# A minibinder against dUTPase, mutation by mutation

Deoxyuridine 5'-triphosphate nucleotidohydrolase (dUTPase) hydrolyses dUTP and so helps keep uracil out of DNA.

Target sequence: METATESERSPSPADAALPPPVKVRVKRLYPEARIPEPAHFGDSGVDLRSCIEDISLPPGQRAIIPTGLAFEIPVGYEIQIRPRSGLAAKKGLTCLNAPGTIDSGYRGEVKVILYNSSRENVLIRKGDRIAQAVLARVERIEWEETDALTESSRGTGGFGSTGV

Starting binder, 77 residues: RDKNYYTQISKDEDGNEYTVEVDKKNPKNVFIYPKGSKEPLAGTLNPEKDGKTYYRAQLMDTGEYIDLEFDKKKSRQ

The two are predicted to dock like this:
């Protein structure tokens, strides 16, 4: 995995125009569903909330938690469902399929697969912030088959391969 | 059996049996075991309907719910 590079950080707000936000249309499937609050400056994502009655999640088990929301994501993008670090650290809750991918063509209810890695039963309350959603650009692969690859410093043997 | 829990066997609409253990001090804290399983399902306390209490368990293979009637008057202490 590439280390977090400084090129992926936002430029200084004072010196650069921020790109316009990407519009994602959202539908509330139930009146009690909550649209995520806008991201704060510098945040990668927004919080998703549970839209189901309080649920008891036993140790080592998973639950599929509806958000009551459906998205219309523009083509060329996806939404990734990622764990909230506070829930992971304090409660042992993670997203089992992280990053959970919501394709631009998906119109169903957004659901979060929570996994309880702790030894404690965890109560997930209606309206709790249970995951974060990150909008990301998606590249498409065009394969070019070849019999030979160029050499690289990493090669098949990693750095220091001398051809011994 | 833990004396801090109400316990009863309940059936879903298809007749499958579940052991439902409900914390006496917090009725939302529940363990629901399919018959023969040591692994509980995630469970939800439903609002009362027709004077009866129901719990829902989430089936992990589908994410769908089943409803289990619970009557603490019939539970083992």
């Amino acid at each position: 995995m590439e280390t977090a590079t400084e090129s992926e950080r936002s430029p200084s707000p004072a010196d650069a125009a921020l790109p316009p936000p990407v519009k994602v249309r959202v539908k509330r499937l139930y009146p009690e569903a909550r649209i995520p609050e806008p991201a704060h400056f510098g945040d990668s994502g927004v919080d998703l909330r549970s839209c189901i009655e309080d649920i008891s999640l036993p140790p080592g088990q998973r639950a599929i938690i509806p958000t009551g929301l459906a998205f219309e994501i523009p083509v060329g993008y996806e939404i990734q469902i990622r764990p909230r670090s506070g829930l992971a650290a304090k409660k042992g809750l993670t997203c089992l399929n992280a990053p959970g991918t919501i394709d631009s063509g998906y119109r169903g209810e957004v659901k979060v697969i929570l996994y309880n890695s702790s030894r404690e039963n965890v109560l997930i309350r209606k309206g709790d912030r249970i995951a974060q959603a990150v909008l990301a650009r998606v590249e498409r692969i065009e394969w070019e088959e070849t019999d030979a690859l160029t050499e690289s410093s990493r090669g098949t043997g990693g750095f220091g391969s001398t051809g011994v | 059996r833990d004396k801090n829990y109400y316990t009863q066997i309940s059936k879903d609409e298809d007749g499958n049996e579940y052991t439902v253990e409900v914390d006496k001090k917090n009725p939302k804290n529940v363990f629901i075991y399919p018959k023969g399983s040591k692994e509980p399902l995630a469970g939800t306390l439903n609002p009362e309907k027709d004077g009866k209490t129901y719990y829902r368990a989430q089936l992990m293979d589908t994410g769908e719910y089943i409803d289990l009637e619970f009557d603490k008057k019939k539970s083992r202490q």

The site centred on the target's stretch from Ile52 to Pro58, where the acidic loop residues Glu53 and Asp54 led into a short strand of Ile55, Ser56 and Leu57. Beside it lay a strand from Gln61 to Ile64, as well as Asn121 and Leu123.

All structures and effects on binding described here were computed, and are plausible estimates rather than measurements. Each design was made from, and compared with, the best one so far, called the reference.

## Design 1: Thr44 to Ser

Thr44, in a binder loop, rested against target Asp54 and was mutated to Ser. With serine in place, the binder was predicted to hold the target better, and this design became the reference.

Ser44 lay against target Ile55 instead. Serine keeps threonine's hydroxyl but lacks its methyl branch, which may have let the loop settle differently against the strand.

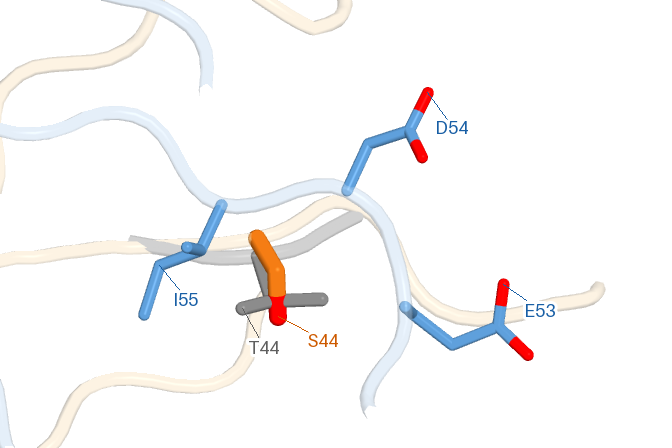
Thr44 to Ser, with the old side chain in gray, the new one in orange, and target Glu53, Asp54 and Ile55 in blue. Dashes in these pictures mark polar contacts in a single prediction; a bond that most other predictions lack is treated as absent in the text.

## Design 2: Lys28 to Asn and Met60 to Gln

Two binder loop residues changed: Lys28, salt-bridged to target Asp54, became Asn, and Met60, which leaned on target Arg62, became Gln. According to the prediction, this variant bound worse than the reference, and it was set aside.

Gln60 kept the Arg62 contact and added a hydrogen bond to target Gln61, but Asn28 only grazed target Ser56. The lost charge pair may have outweighed the new bond, although neither mutation was tested alone.

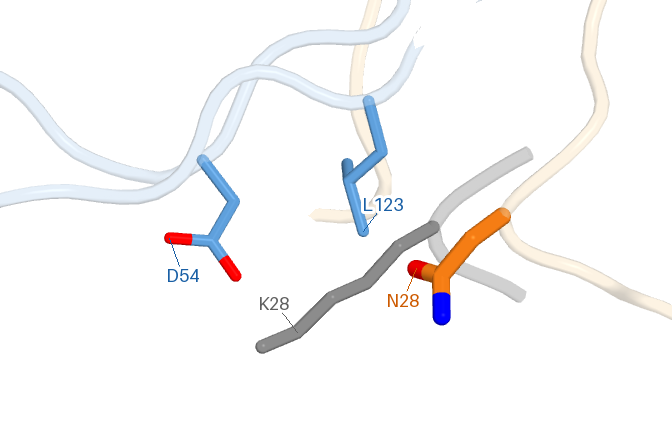
Lys28 to Asn, with target Asp54 and Leu123.

## Design 3: Glu39 to Gln and Met60 to Pro

Glu39, a binder loop residue hydrogen-bonded to target Gln61, became Gln, while Met60, against target Arg62, became Pro. The pair was a gain for predicted binding and joined Ser44 in the reference.

Gln39 merely brushed target Pro59, but Pro60 contacted target Gln61 and Arg62 and made a backbone hydrogen bond to the latter. Elsewhere, the backbone of binder Pro40 bonded to target Gln61, binder Gln58 reached target Ala63, and binder Asp61 formed a salt bridge with target Arg62. Proline restricts its backbone and may have steadied the loop, but the credit could not be divided between the mutations.

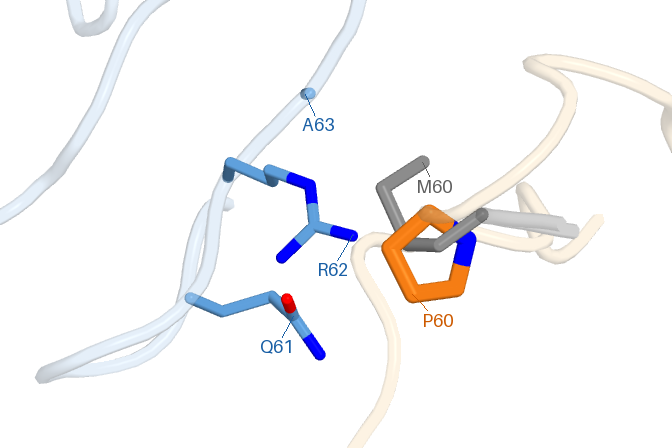
Met60 to Pro, with target Gln61, Arg62 and Ala63.

## Design 4: Lys28 to Ile

Binder Lys28, which lay along target Asp54 and Leu123 and paired its charge with the aspartate, became Ile. The modelled interface was likely poorer than that of the reference, which was retained.

Ile28 touched both residues and made a backbone hydrogen bond to target Ser56. A hydrocarbon side chain cannot form a salt bridge, and in this setting the new bond apparently fell short of replacing it.

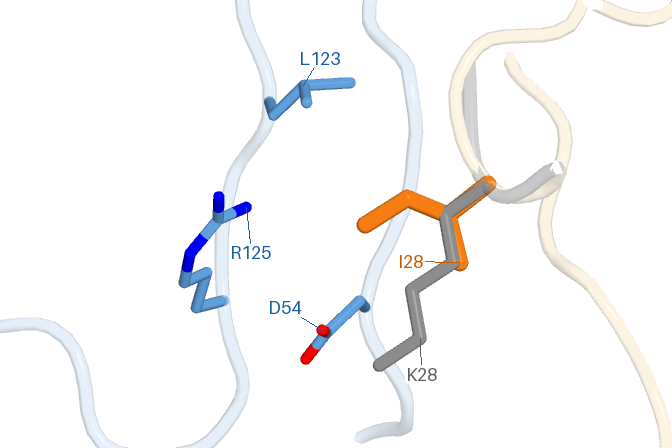
Lys28 to Ile, with target Asp54, Leu123 and Arg125.

## Design 5: Leu41 to Phe and Tyr65 to Gln

Binder Leu41, a loop residue in faint contact with target Ser56, Pro58 and Gln61, became Phe. Tyr65, on the binder's fifth strand against target Ile52, became Gln. Predicted affinity stayed about the same, and the reference stood.

Phe41 remained marginal to the interface, and Gln65 only skimmed Ile52. Neither side chain seemed decisive here, unless their effects cancelled.

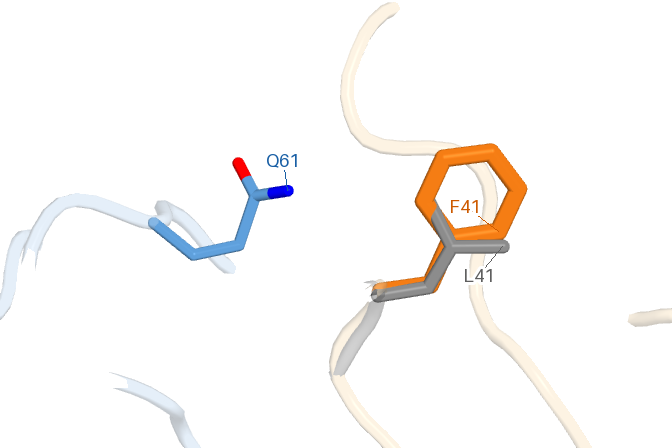
Leu41 to Phe, with target Gln61.

## Design 6: Lys28 to Arg, Phe31 to Ala, Pro40 to Tyr and Gly63 to Tyr

Binder Lys28, the partner of target Asp54, became Arg, and Phe31, on the third strand against target Pro58 and Asn121, became Ala. Tyrosines replaced binder Pro40, which met target Pro58 and Gln61, and binder Gly63, which grazed target Ile64. The computed verdict on binding was a large loss, and nothing was kept.

The binder could not be placed reliably. Removing both rings that covered target Pro58 was one plausible cause among several.

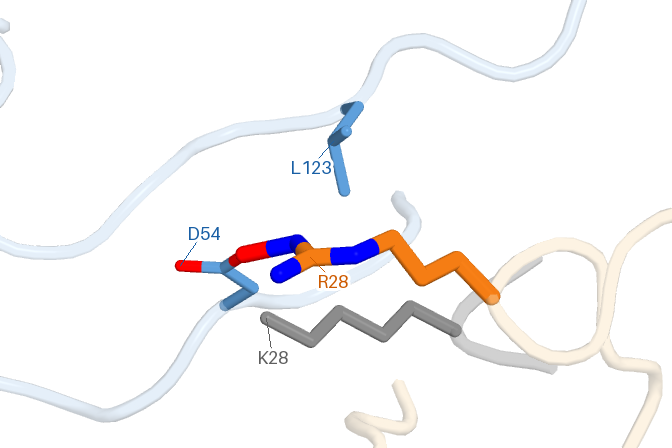
Lys28 to Arg, with target Asp54 and Leu123.

## Design 7: Ser44 to Lys

Binder Ser44, resting on target Ile55, became Lys. With lysine in place, the binder was expected to bind less well, so serine stayed.

Lys44 still touched Ile55 but formed no salt bridge with target Glu53 or Asp54. An unpaired charge beside a hydrophobic residue may have been costly, though the contacts showed no clear cause.

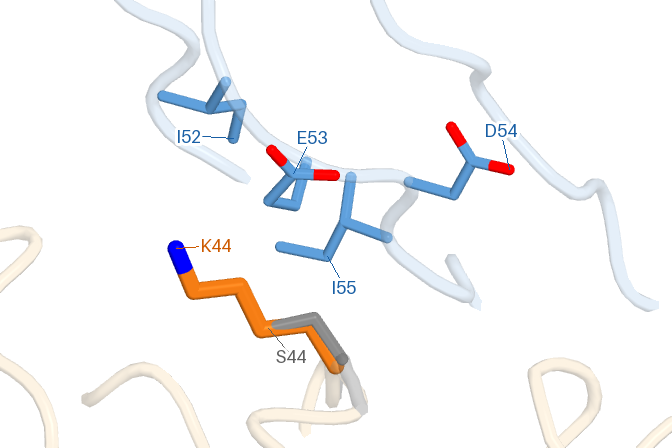
Ser44 to Lys, with target Ile52, Glu53, Asp54 and Ile55.

## Design 8: Gly43 to Ala and Tyr65 to Leu

Binder Gly43, a loop residue bonded backbone to backbone with target Ser56, became Ala, and Tyr65, against target Ile52, became Leu. The prediction had this variant binding far worse than the reference, and it was dropped.

Both positions kept their contacts, and binder Gln39 and Ser44 gained hydrogen bonds to target Gln61 and the Asp54 backbone, respectively. However, binder Lys28 lost its packing against target Asp54 and Leu123, and binder Val30 its backbone bond to Ser56. The cost therefore seemed to arise away from the mutated positions.

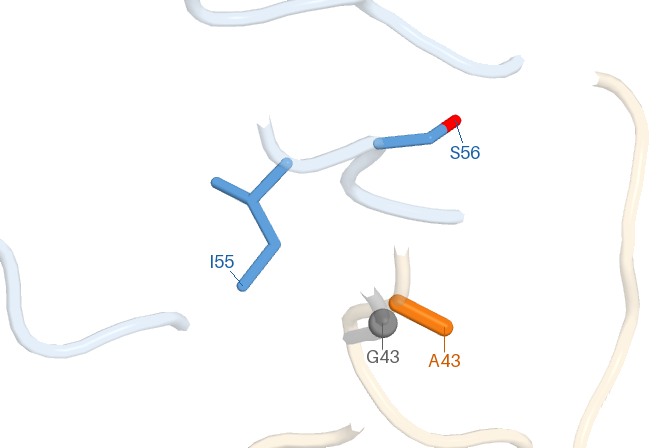
Gly43 to Ala, with target Ile55 and Ser56.

## Design 9: Ser44 to Ile

Binder Ser44, whose contact was target Ile55, became Ile. The mutation was a loss for predicted binding, and the reference was unchanged.

Ile44 spread across target Ile52, Glu53 and Ile55, but binder Lys28, Ala42 and Gln58 lost their packing against target Asp54, Ile55 and Ala63, respectively. The larger hydrophobic group seemed to suit its own patch while unsettling the rest of this interface.

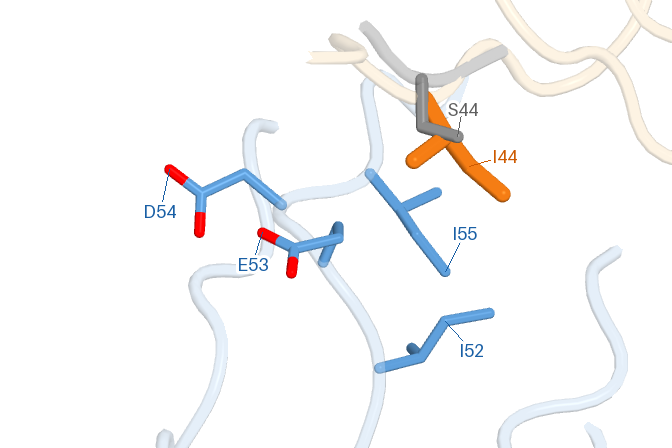
Ser44 to Ile, with target Ile52, Glu53, Asp54 and Ile55.

## Design 10: Gly43 to Ala

Binder Gly43, the backbone partner of target Ser56, became Ala with no other change. The computed interface was likely weaker than the reference's, so glycine stayed.

The backbone bond survived and binder Ala42 reached target Leu57, but binder Lys28 left target Leu123 and binder Val30 again lost its bond to Ser56. The added methyl probably nudged the neighbouring segment. The loss was smaller than in design 8, suggesting that Leu65 had added to the cost there.

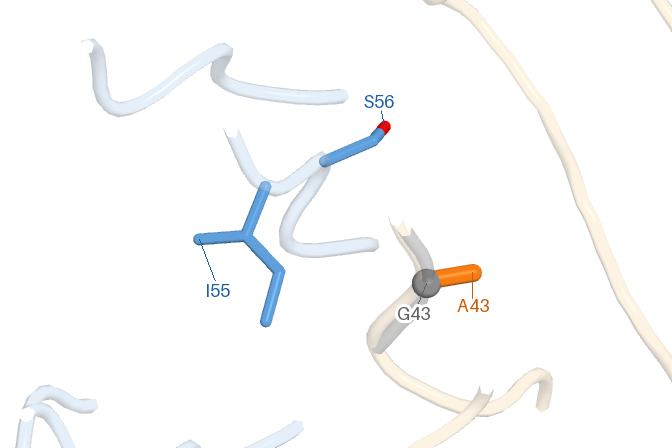
Gly43 to Ala, with target Ile55 and Ser56.

## Design 11: Val30 to Gln

Val30, on the binder's third strand, bonded through its backbone to target Ser56 and was mutated to Gln. Predicted affinity fell steeply, and valine was retained.

Gln30 made only glancing contact with target Ser56 and Asn121. Binder Ser44 gained a bond to the backbone of target Asp54, but binder Lys28 stopped packing there, Phe31 left target Pro58, and Pro40 lost its bond to target Gln61. Valine favors strands and may have positioned this part of the binder.

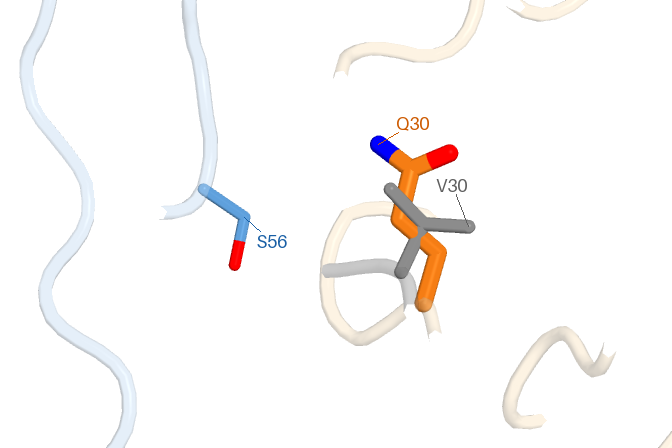
Val30 to Gln, with target Ser56.

## Design 12: Leu41 to Glu and Gly43 to Asp

Binder Leu41, lightly touching target Ser56, Pro58 and Gln61, became Glu, and Gly43, bonded to Ser56, became Asp. The predicted result was a large loss of binding, and both were discarded.

No dependable arrangement of the complex emerged. Two carboxylates may have been hard to accommodate against a largely hydrophobic strand next to an acidic loop.

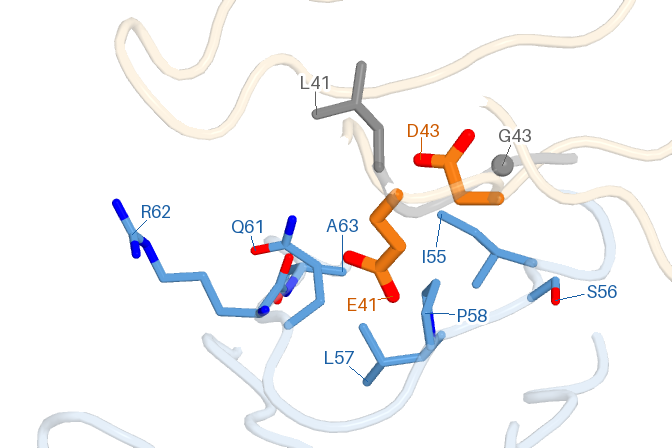
Gly43 to Asp and Leu41 to Glu, laid onto the earlier design's pose, with target Ile55 to Pro58 and Gln61 to Ala63.

## Design 13: Ala42 to Lys

Ala42, in a binder loop against target Ile55, became Lys. With this mutation, the binder was modelled as binding far worse, and alanine stayed.

The binder's position was too uncertain to assign contacts. A long, charged side chain presumably could not fit where a methyl group had met a hydrophobic surface.

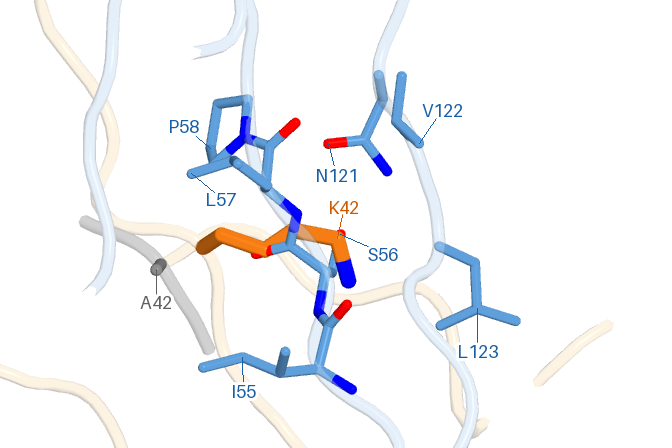
Ala42 to Lys, laid onto the earlier design's pose, with target Ile55 to Pro58 and Asn121 to Leu123.

## Design 14: Ala42 to Ile, Gly43 to Lys, Gln58 to Glu and Pro60 to Arg

Binder Ala42 and Gly43, facing target Ile55 and Ser56, became Ile and Lys. Gln58, on the binder's fourth strand, touched target Ala63 and Ile64 and bonded to the latter's backbone; it became Glu. Binder Pro60, against target Gln61 and Arg62, became Arg. According to the prediction, binding was far worse, and the reference stood.

No trustworthy pose was found. Crowding at the target strand, loss of glutamine's hydrogen-bond donor and repulsion from target Arg62 could each have contributed.

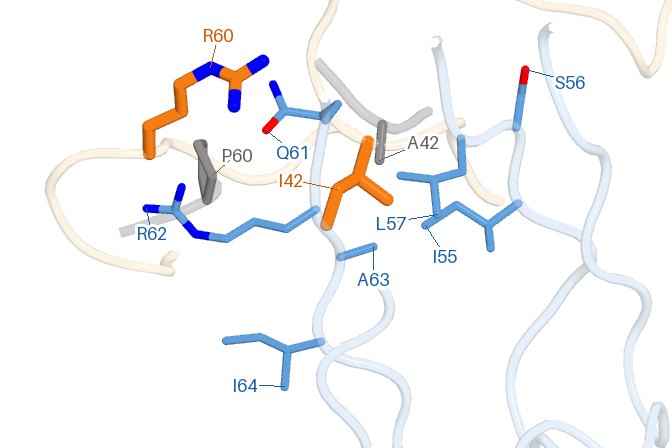
Ala42 to Ile and Pro60 to Arg, laid onto the earlier design's pose, with target Ile55 to Leu57 and Gln61 to Ile64.

## Design 15: Asn29 to Glu, Ala42 to Gly, Gln58 to Arg and Pro60 to Glu

In the binder, loop residue Asn29, hydrogen-bonded to target Asn121, became Glu, and Ala42, on target Ile55, became Gly. Binder Gln58 and Pro60, which together covered target Gln61 to Ile64, became Arg and Glu. The set was a heavy loss for predicted binding and was not kept.

The complex was again poorly defined, leaving the cause open. Adding a glycine and removing a proline may have loosened two contact loops.

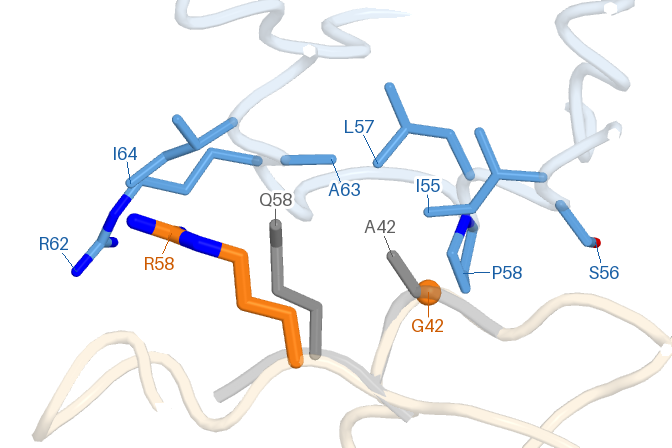
Ala42 to Gly and Gln58 to Arg, laid onto the earlier design's pose, with target Ile55 to Pro58 and Arg62 to Ile64.

## Design 16: Val30 to Ile, Phe31 to Tyr, Leu41 to Lys and Ser44 to Ala

Binder Val30, bonded to target Ser56, became Ile, and Phe31, on target Pro58 and Asn121, became Tyr. The binder's peripheral Leu41 became Lys, and Ser44, on target Ile55, became Ala. The modelled interface was likely far poorer than the reference's, and none of the mutations was adopted.

Without a reliable pose, contacts offered no explanation. Even an extra carbon or hydroxyl might have disturbed a close fit at the binder's third strand.

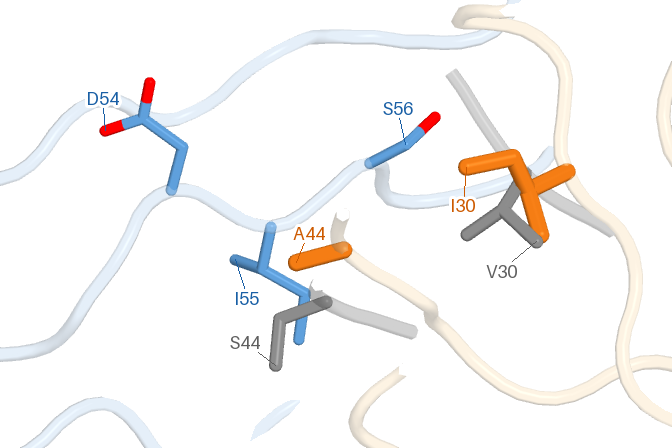
Ser44 to Ala and Val30 to Ile, with target Asp54, Ile55 and Ser56.

## Design 17: Val30 to Thr

Binder Val30, with its backbone bond to target Ser56, became the similarly shaped Thr. Predicted affinity dropped sharply, and valine remained.

Like glutamine, Thr30 scarcely reached target Ser56 and Asn121, and binder Phe31 again left target Pro58. Since threonine merely exchanges a methyl for a hydroxyl, the position appeared to need a nonpolar side chain to seat the strand.

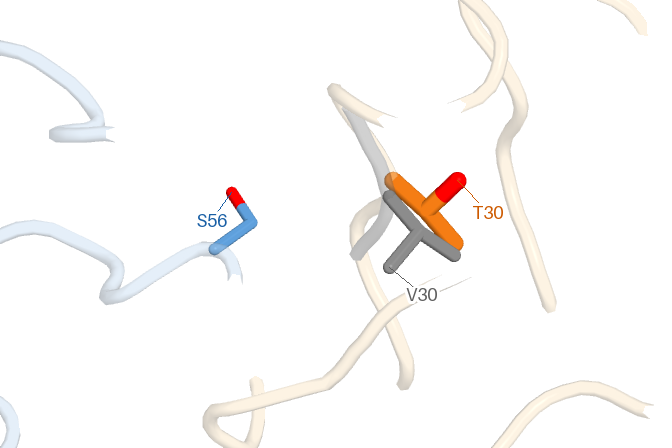
Val30 to Thr, with target Ser56.

## Design 18: Lys28 to Ile, Gly43 to Ala, Ser44 to Ile and Tyr65 to Leu

Isoleucines replaced binder Lys28, on target Asp54 and Leu123, and binder Ser44, on target Ile55. Binder Gly43, bonded to target Ser56, became Ala, and Tyr65, on target Ile52, became Leu. The computed verdict on binding was a gain, and this design became the reference.

Ile28 gave up the salt bridge but touched Leu123 and made backbone bonds to target Ser56 and Asn121. Ala43 kept its backbone bond, and Ile44 covered target Ile52, Glu53 and Ile55, while Leu65 only grazed Ile52. Binder Val30 switched its bond from Ser56 to Asn121, which binder Asn29 released. Binder Gln39 bonded to target Gln61, where binder Pro40 exchanged a hydrogen bond for packing.

Three of these mutations had lowered predicted binding alone, and Leu65 had fared badly alongside Ala43. Together they apparently supported a shifted fit that the smaller changes could not complete.

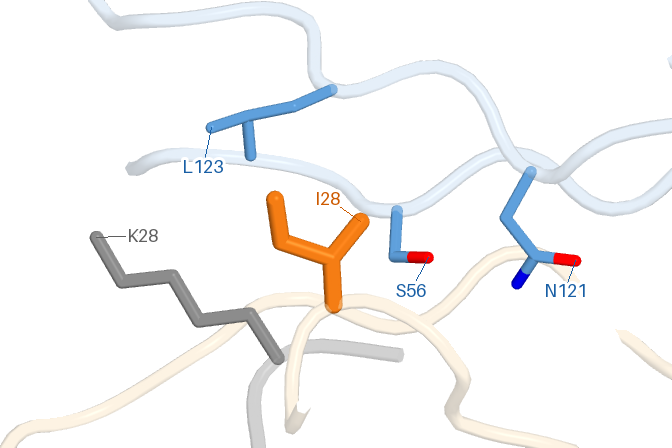
Lys28 to Ile, with the old binder laid onto the new pose, beside target Ser56, Asn121 and Leu123.

## The resulting binder

Design 18 was the best overall, with a confidently modelled interface and far better predicted binding than the start. It differed from the start by Ile28, Gln39, Ala43, Ile44, Pro60 and Leu65.

Final sequence: RDKNYYTQISKDEDGNEYTVEVDKKNPINVFIYPKGSKQPLAAILNPEKDGKTYYRAQLPDTGELIDLEFDKKKSRQ

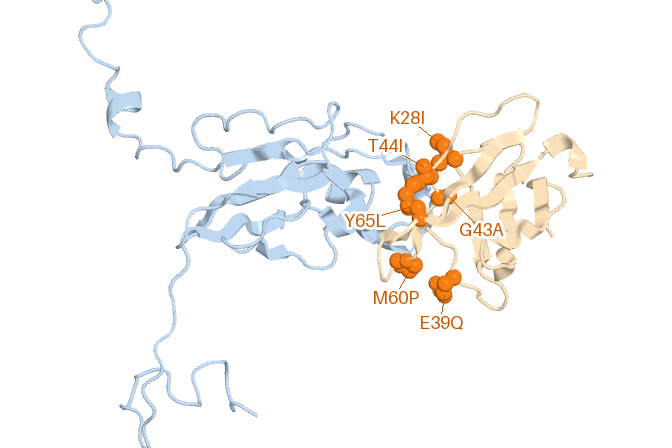
The whole final complex, with the target in pale blue, the binder in pale orange, and side chains that differ from the start as orange spheres.

## What the target wants from a binder

The predictions favored backbone hydrogen bonds surrounded by nonpolar packing. In the best design, binder Ala43 and Leu45 paired with the backbones of target Ser56 and Asp54, while the backbone of binder Ile28 engaged target Ser56 and, with that of Val30, target Asn121. The rings of binder Phe31 and Pro40 covered target Pro58, and binder Ile44 covered target Ile52 and Ile55. Along the other target strand, the favored arrangement had binder amides at 39 and 58 bonding to target Gln61 and the Ile64 backbone, with binder Pro60 and the acidic Asp61 meeting target Arg62.

The predictions also favored valine at binder position 30 and small residues at 42 and 43. They disfavored polar replacements at 30, lysine at 42 or 44, and every combination that put a charge at 43 or 58. The salt bridge to target Asp54 was dispensable when positions 28, 43, 44 and 65 changed together, so those hydrophobic replacements were favored as a set rather than one by one.